Researcher: The target is an ABM domain-containing protein: MIYEIALLPIHPTHVDTFTHAFAEVAPLLSRAKGHVSHVLAQGIESPHQFNLIVQWQTLEDHAPGFEASEDHQVFMAHLTPYFSEEPTVYHVQGGAFETHAPTSPGGARLDDNRPTP

The starting nanobody, numbered sequentially along its chain, is: QVQLVESGGGSVQAGGSLRLSCAASGYSVNLLAMGWFRQAPGKEREGVAALSRMSGRTYYADSVKGRFTVSLDNAKNTVYLQMNSLKPEDTALYYCAASASFSRELNLERYYTYWGQGTQVTVSA

Structure prediction before any mutation:
């Protein structure tokens, strides 16, 4: 599984509206061949820095697949005016996130081997 | 459909100059980096010169620094490669390339989505 990591620096004057702007074009990303999931996350230490993390089935599904599509051109045309400087984009390879039952802060044990909600 | 149309290749004597051009058309307004790669016979393809449309940041291979200049005409979506003080070692098939993605590594061909068909540059001793 491939993860695209996009570091998106946003104009300070646009931070409050960027999530809405992304939501308007997110369907173009979601319908792309090989798209598995994505999240747009706002930086805590740097609130004008957003992270777009996308799971792809293959690297080729993102680059050149999605990047060569007409949907990508619309997606980028809509979002590019929000960027204060050139985004950084790179890819990593890994498995899906592991999900574990919550543990107490003072306890290090995993749950009792039964799934919990 | 993005198309890259190259021109300006040819033959020149050592010490001469050539200027390559590459015009992008179609949905090219979203192209974020443009540049030049080359492949000499029996060698791997290598990055020569490139720039980012948004930041103006550039890359040059060590072998061409001071001799080659890459530039971009944003109004025409055209990238140029001015090649001065040409050497026989510069003989290669030169490819125009363009990226639809942001990348900090302008010299890595995996970040380039669109490619021209290549233009031959031949430098005689």

Modeller: Every structure here is computed rather than measured, so read each effect on binding as a prediction.

Researcher: The starting nanobody is our template, the design to beat. Is the variant with S103->E and R104->L predicted to be worse at binding?

Modeller: Yes, it is predicted to be worse. These mutations add a negative charge to CDR3 and remove a positive one. Neither design is placed reliably on the target, so contacts cannot explain the loss.

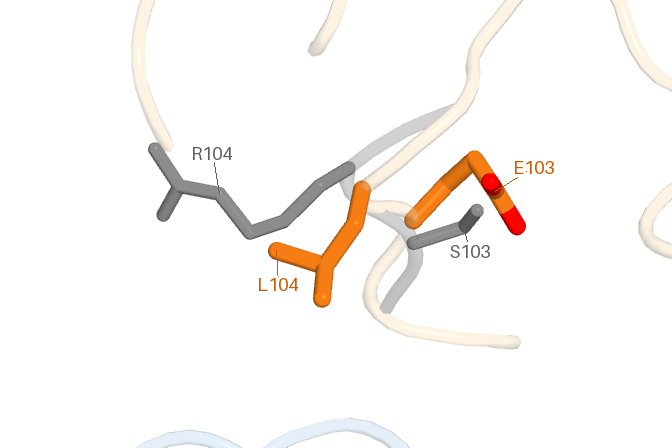
S103->E and R104->L, with the old binder laid onto the new pose, old side chains gray and new ones orange; target residues, otherwise blue, are too distant to draw. Each close-up shows one of several predicted models, with close polar atoms joined by dashes; the text counts only contacts that most of the models share.

Researcher: True or false: the M54->R variant is expected to bind less tightly than the template.

Modeller: True, it is expected to bind less tightly. A flexible, nonpolar CDR2 side chain becomes a charged one, but its partners are uncertain before and after.

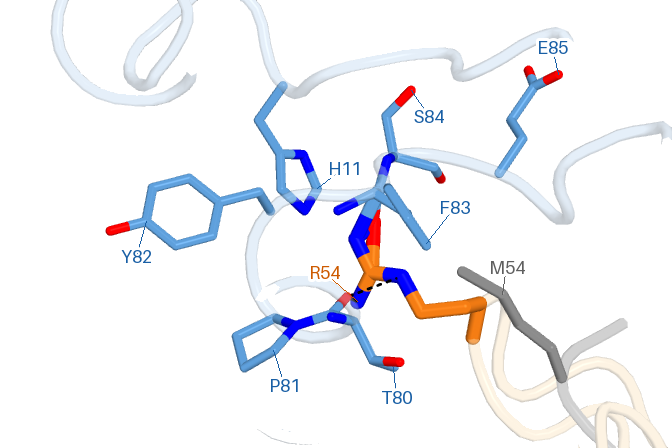
M54->R, with target residues including F83, S84 and E85.

Researcher: Does N30->S push the predicted affinity up or down?

Modeller: Neither direction, it seems, so the template keeps N30. Serine shortens this CDR1 side chain while leaving it polar, and the binder's placement remains unresolved.

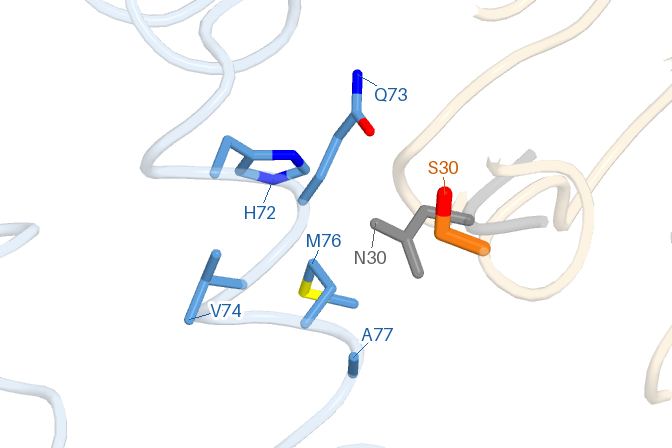
N30->S, with target residues H72, Q73, V74, M76 and A77.

Researcher: I need a binder at least as good as the template. Does S55->N with F102->L clear that bar?

Modeller: No, it is predicted to fall short. CDR2 gains a larger polar group and CDR3 loses an aromatic ring. With both changed together and no dependable complex, neither mutation can take the blame alone.

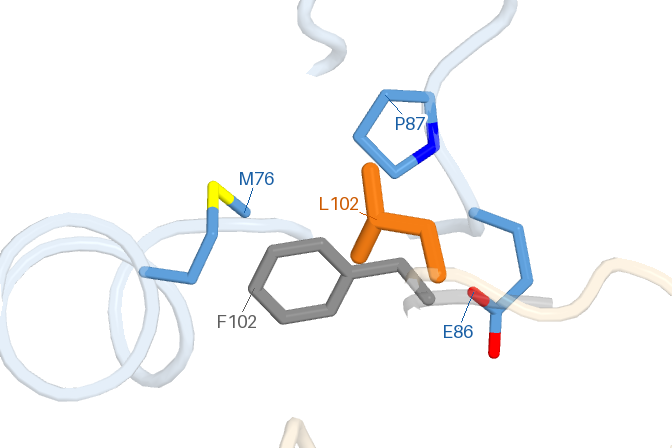
F102->L, with the old binder laid onto the new pose and target residues M76, E86 and P87.

Researcher: Is the Y27->I variant modelled as a worse binder than the template?

Modeller: No, it is modelled as equivalent, and Y27 stays. The tyrosine has no trustworthy contacts to compare, while isoleucine at this CDR1 position only grazes target Q73.

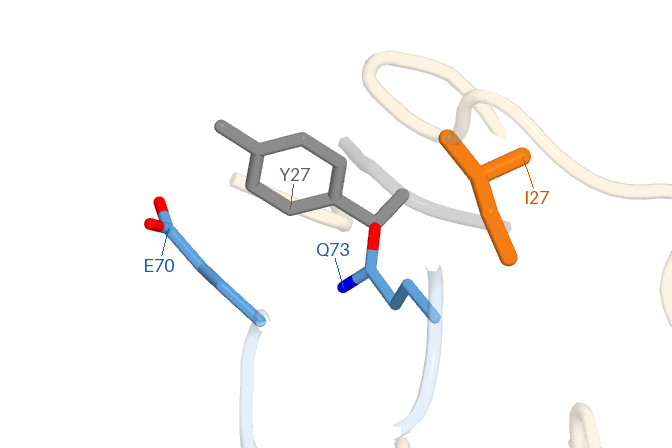
Y27->I, with target residues E70 and Q73.

Researcher: True or false: M54->L with S55->A loosens predicted binding.

Modeller: True, the prediction is weaker. CDR2 trades methionine for a branched side chain and loses serine's hydroxyl. That removes a possible hydrogen-bonding group, but neither design settles clearly enough on the target to show whether it matters.

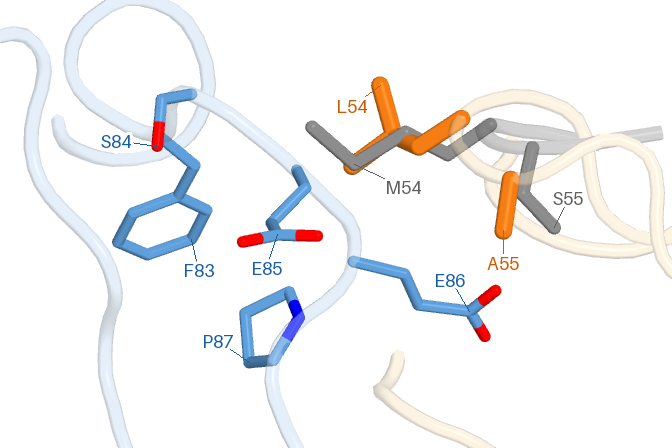
M54->L and S55->A, with target residues F83 through P87.

Researcher: I'd like your opinion on whether A100->L with F102->L moves affinity up or down.

Modeller: Down, by the prediction. CDR3 gains bulk at one position and loses its ring at the other. Both stay hydrophobic, so shape may matter, though there are no reliable contacts to confirm it.

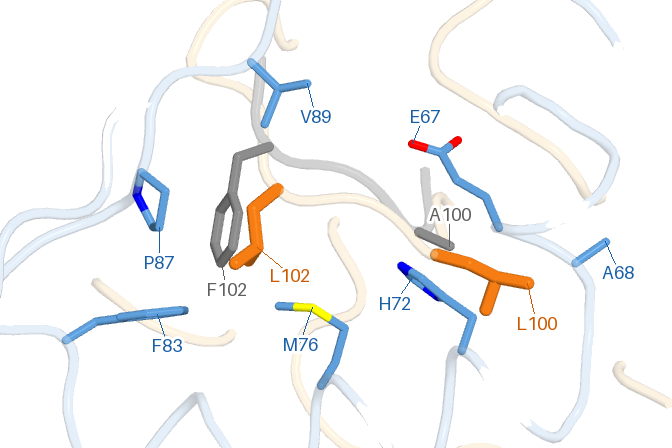
A100->L and F102->L, with target residues including E67, M76, F83 and V89.

Researcher: Does the S55->D variant at least match the template?

Modeller: No, its computed binding falls short. This puts a negative charge in CDR2, with the binding geometry still uncertain. Every variant replacing S55 fares worse, suggesting serine suits the position, although only this one isolates the change.

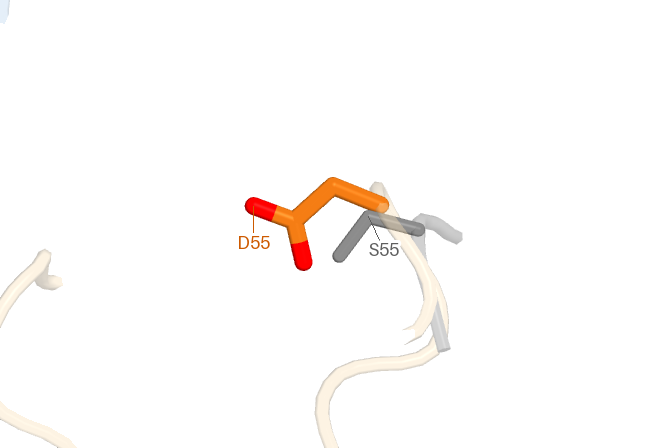
S55->D, with the old binder laid onto the new pose and no target residue near enough to draw.

Researcher: Is the N30->T variant expected to bind worse than the template?

Modeller: No, it is expected to be equivalent, and is not kept. Contacts remain unclear, but asparagine, serine and threonine fare alike, so this CDR1 position seems to tolerate small polar residues.

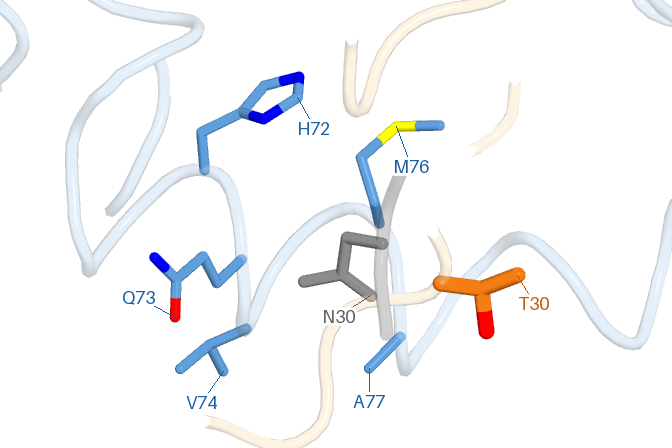
N30->T, with target residues H72, Q73, V74, M76 and A77.

Researcher: True or false: A100->H weakens modelled binding.

Modeller: True, it is modelled as weaker, so the template is still the starting design. Histidine, like leucine earlier, enlarges this CDR3 side chain. Crowding is plausible, but neither complex is certain enough to show it.

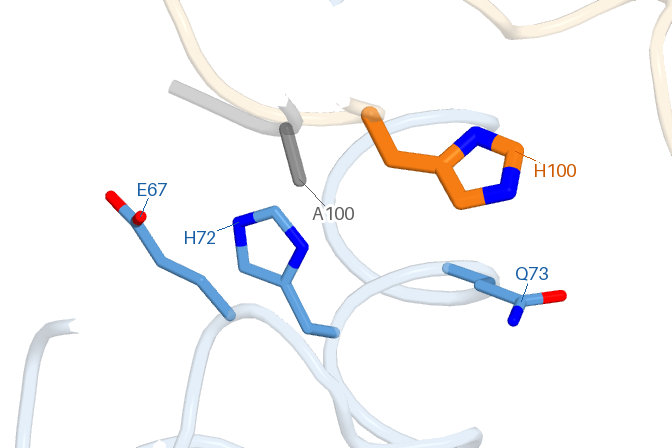
A100->H, with target residues E67, H72 and Q73.

Researcher: Which way does T113->I push the predicted affinity?

Modeller: Up, by a large margin, and this variant becomes the template. With threonine the binder has no well-defined placement. Now I113 in CDR3 rests against target P64, E67 and A68, all in helical structure. Isoleucine keeps threonine's branching but replaces its hydroxyl with more hydrocarbon. That probably suits a patch formed by proline, alanine and the carbon stem of glutamate, helping anchor the loop.

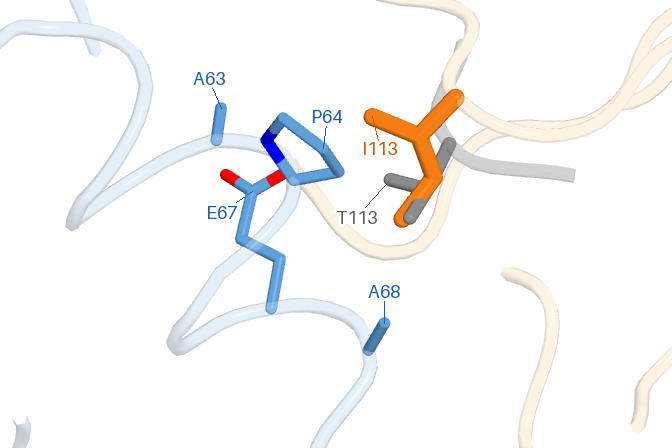
T113->I, with target residues A63, P64, E67 and A68.

Researcher: I need something at least as good as this new template. Does adding L32->F qualify?

Modeller: Yes, it is predicted to surpass it, and F32 joins I113 in the template. Leucine at this CDR1 position only brushes target M76, whereas phenylalanine lies against both M76 and T80. The broader ring probably spans a gap to the helix, and methionine's flexible, sulfur-containing side chain is a good partner for aromatics.

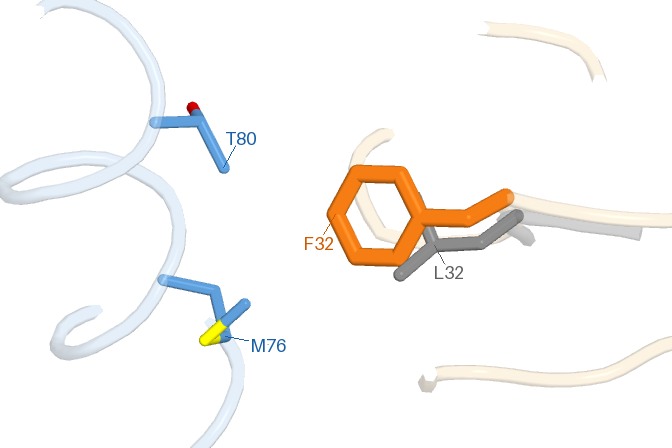
L32->F, with target residues M76 and T80.

Researcher: Is the A100->P variant a worse binder than the template in the predictions?

Modeller: Yes, it is predicted to be far worse. Proline touches target E67 just as alanine does, but contacts shift elsewhere. Binder M54 and S101 gain packing against target E85 and E67 respectively, while binder N30 loses its packing against target Q73, and binder Y114 against target A68. Proline's constrained backbone may reshape CDR3 and shift the binder. Together with the leucine and histidine variants, this suggests the position prefers a small residue that leaves the backbone unstrained.

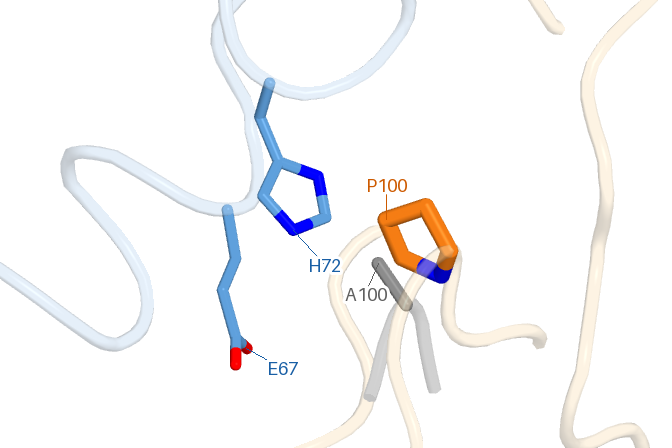
A100->P, with target residues E67 and H72.

Researcher: True or false: S103->T with I113->T is expected to bind less tightly than the template.

Modeller: True, the expected loss is large, and the template stands. In CDR3, T113 keeps only target A68, giving up P64 and E67. Binder S103 has a faint contact with target V89, while T103 has no lasting partner. Binder Y114 also loses target A68, though binder M54 gains target E85. Undoing the isoleucine probably explains much of the drop, given its earlier effect alone, but S103->T may contribute.

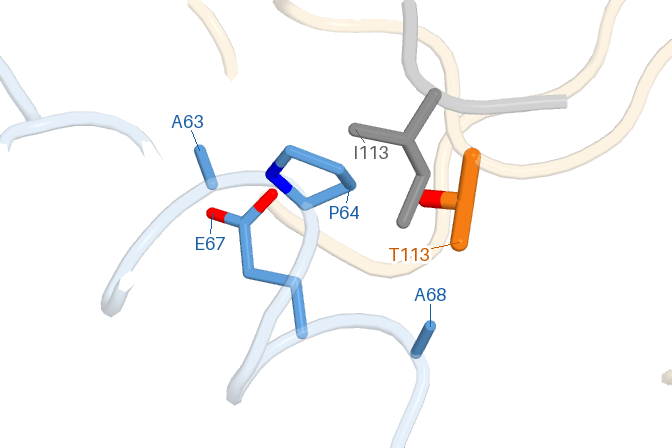
I113->T, with target residues A63, P64, E67 and A68.

Researcher: Do V29->N and S103->Y together move computed affinity up or down?

Modeller: Up, in the prediction, and both enter the template. Position 29 in CDR1 makes no consistent target contact with either side chain. In CDR3, where serine only skims target V89, Y103 hydrogen-bonds to target E67 and packs against E67, V89 and H91. Its ring and hydroxyl seem suited to bridging the target's strand and helix.

The surroundings change too. Binder R104 gains a backbone-to-backbone hydrogen bond with target V89 and packing against target Y90, and the backbone of binder S55 hydrogen-bonds to target E86. In exchange, target E67 loses its packing with binder A100 and its hydrogen bond with binder S101, and binder F102 stops packing against target V89. The contacts point toward the tyrosine, but no variant separates it from V29->N, so the gain belongs to the pair.

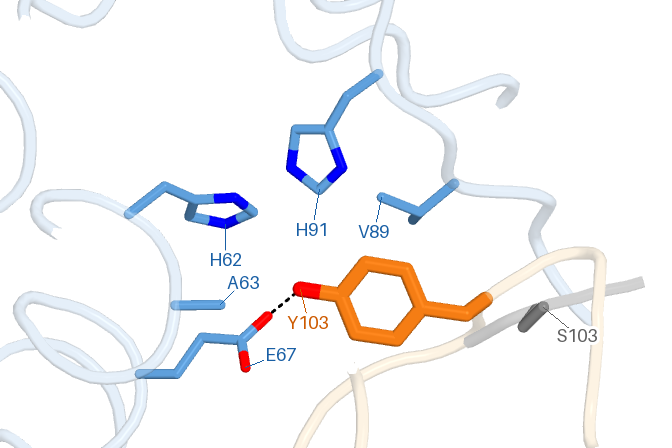
S103->Y, with target residues H62, A63, E67, V89 and H91.

Researcher: Which design is best overall?

Modeller: The one carrying V29->N, L32->F, S103->Y and T113->I, which has a confidently modelled interface and is predicted to bind far better than the start: QVQLVESGGGSVQAGGSLRLSCAASGYSNNLFAMGWFRQAPGKEREGVAALSRMSGRTYYADSVKGRFTVSLDNAKNTVYLQMNSLKPEDTALYYCAASASFYRELNLERYYIYWGQGTQVTVSA

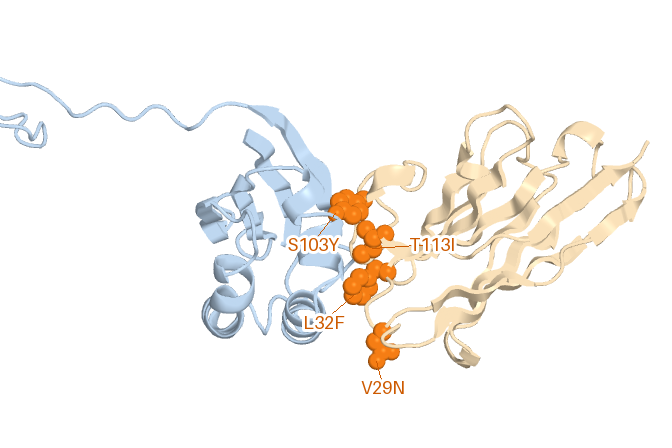
The whole final complex, with the target pale blue, the binder pale orange and side chains that differ from the start as orange spheres.

Researcher: What does this target want from a binder?

Modeller: The predictions favor hydrophobic packing against its helical surface: isoleucine at binder position 113 for target P64, E67 and A68, and an aromatic ring at binder position 32 for target M76 and T80. Each is supported by a single mutation. Nearby, binder Y27 and N30 meet target Q73, and binder R110 rests on target L59.

Along the target's strand, they favor a CDR3 whose F102 and R104 form backbone hydrogen bonds with target V89. The ring of binder F102 sits among target M76, F83, E86 and P87, and binder R104 lies along target T88 and Y90. Between them, Y103, introduced together with N29, supplies both a ring and a hydrogen bond to target E67. In CDR2, they favor polar and positive partners for the target's loop residue E86, with hydrogen bonds from binder S52 and S55 and a salt bridge from binder R57.

They disfavor threonine at binder position 113, bulk or proline at 100, arginine at 54 and aspartate at 55. Variants replacing binder F102 or R104 also fare worse, though always alongside another mutation, so the case for keeping those two is less certain.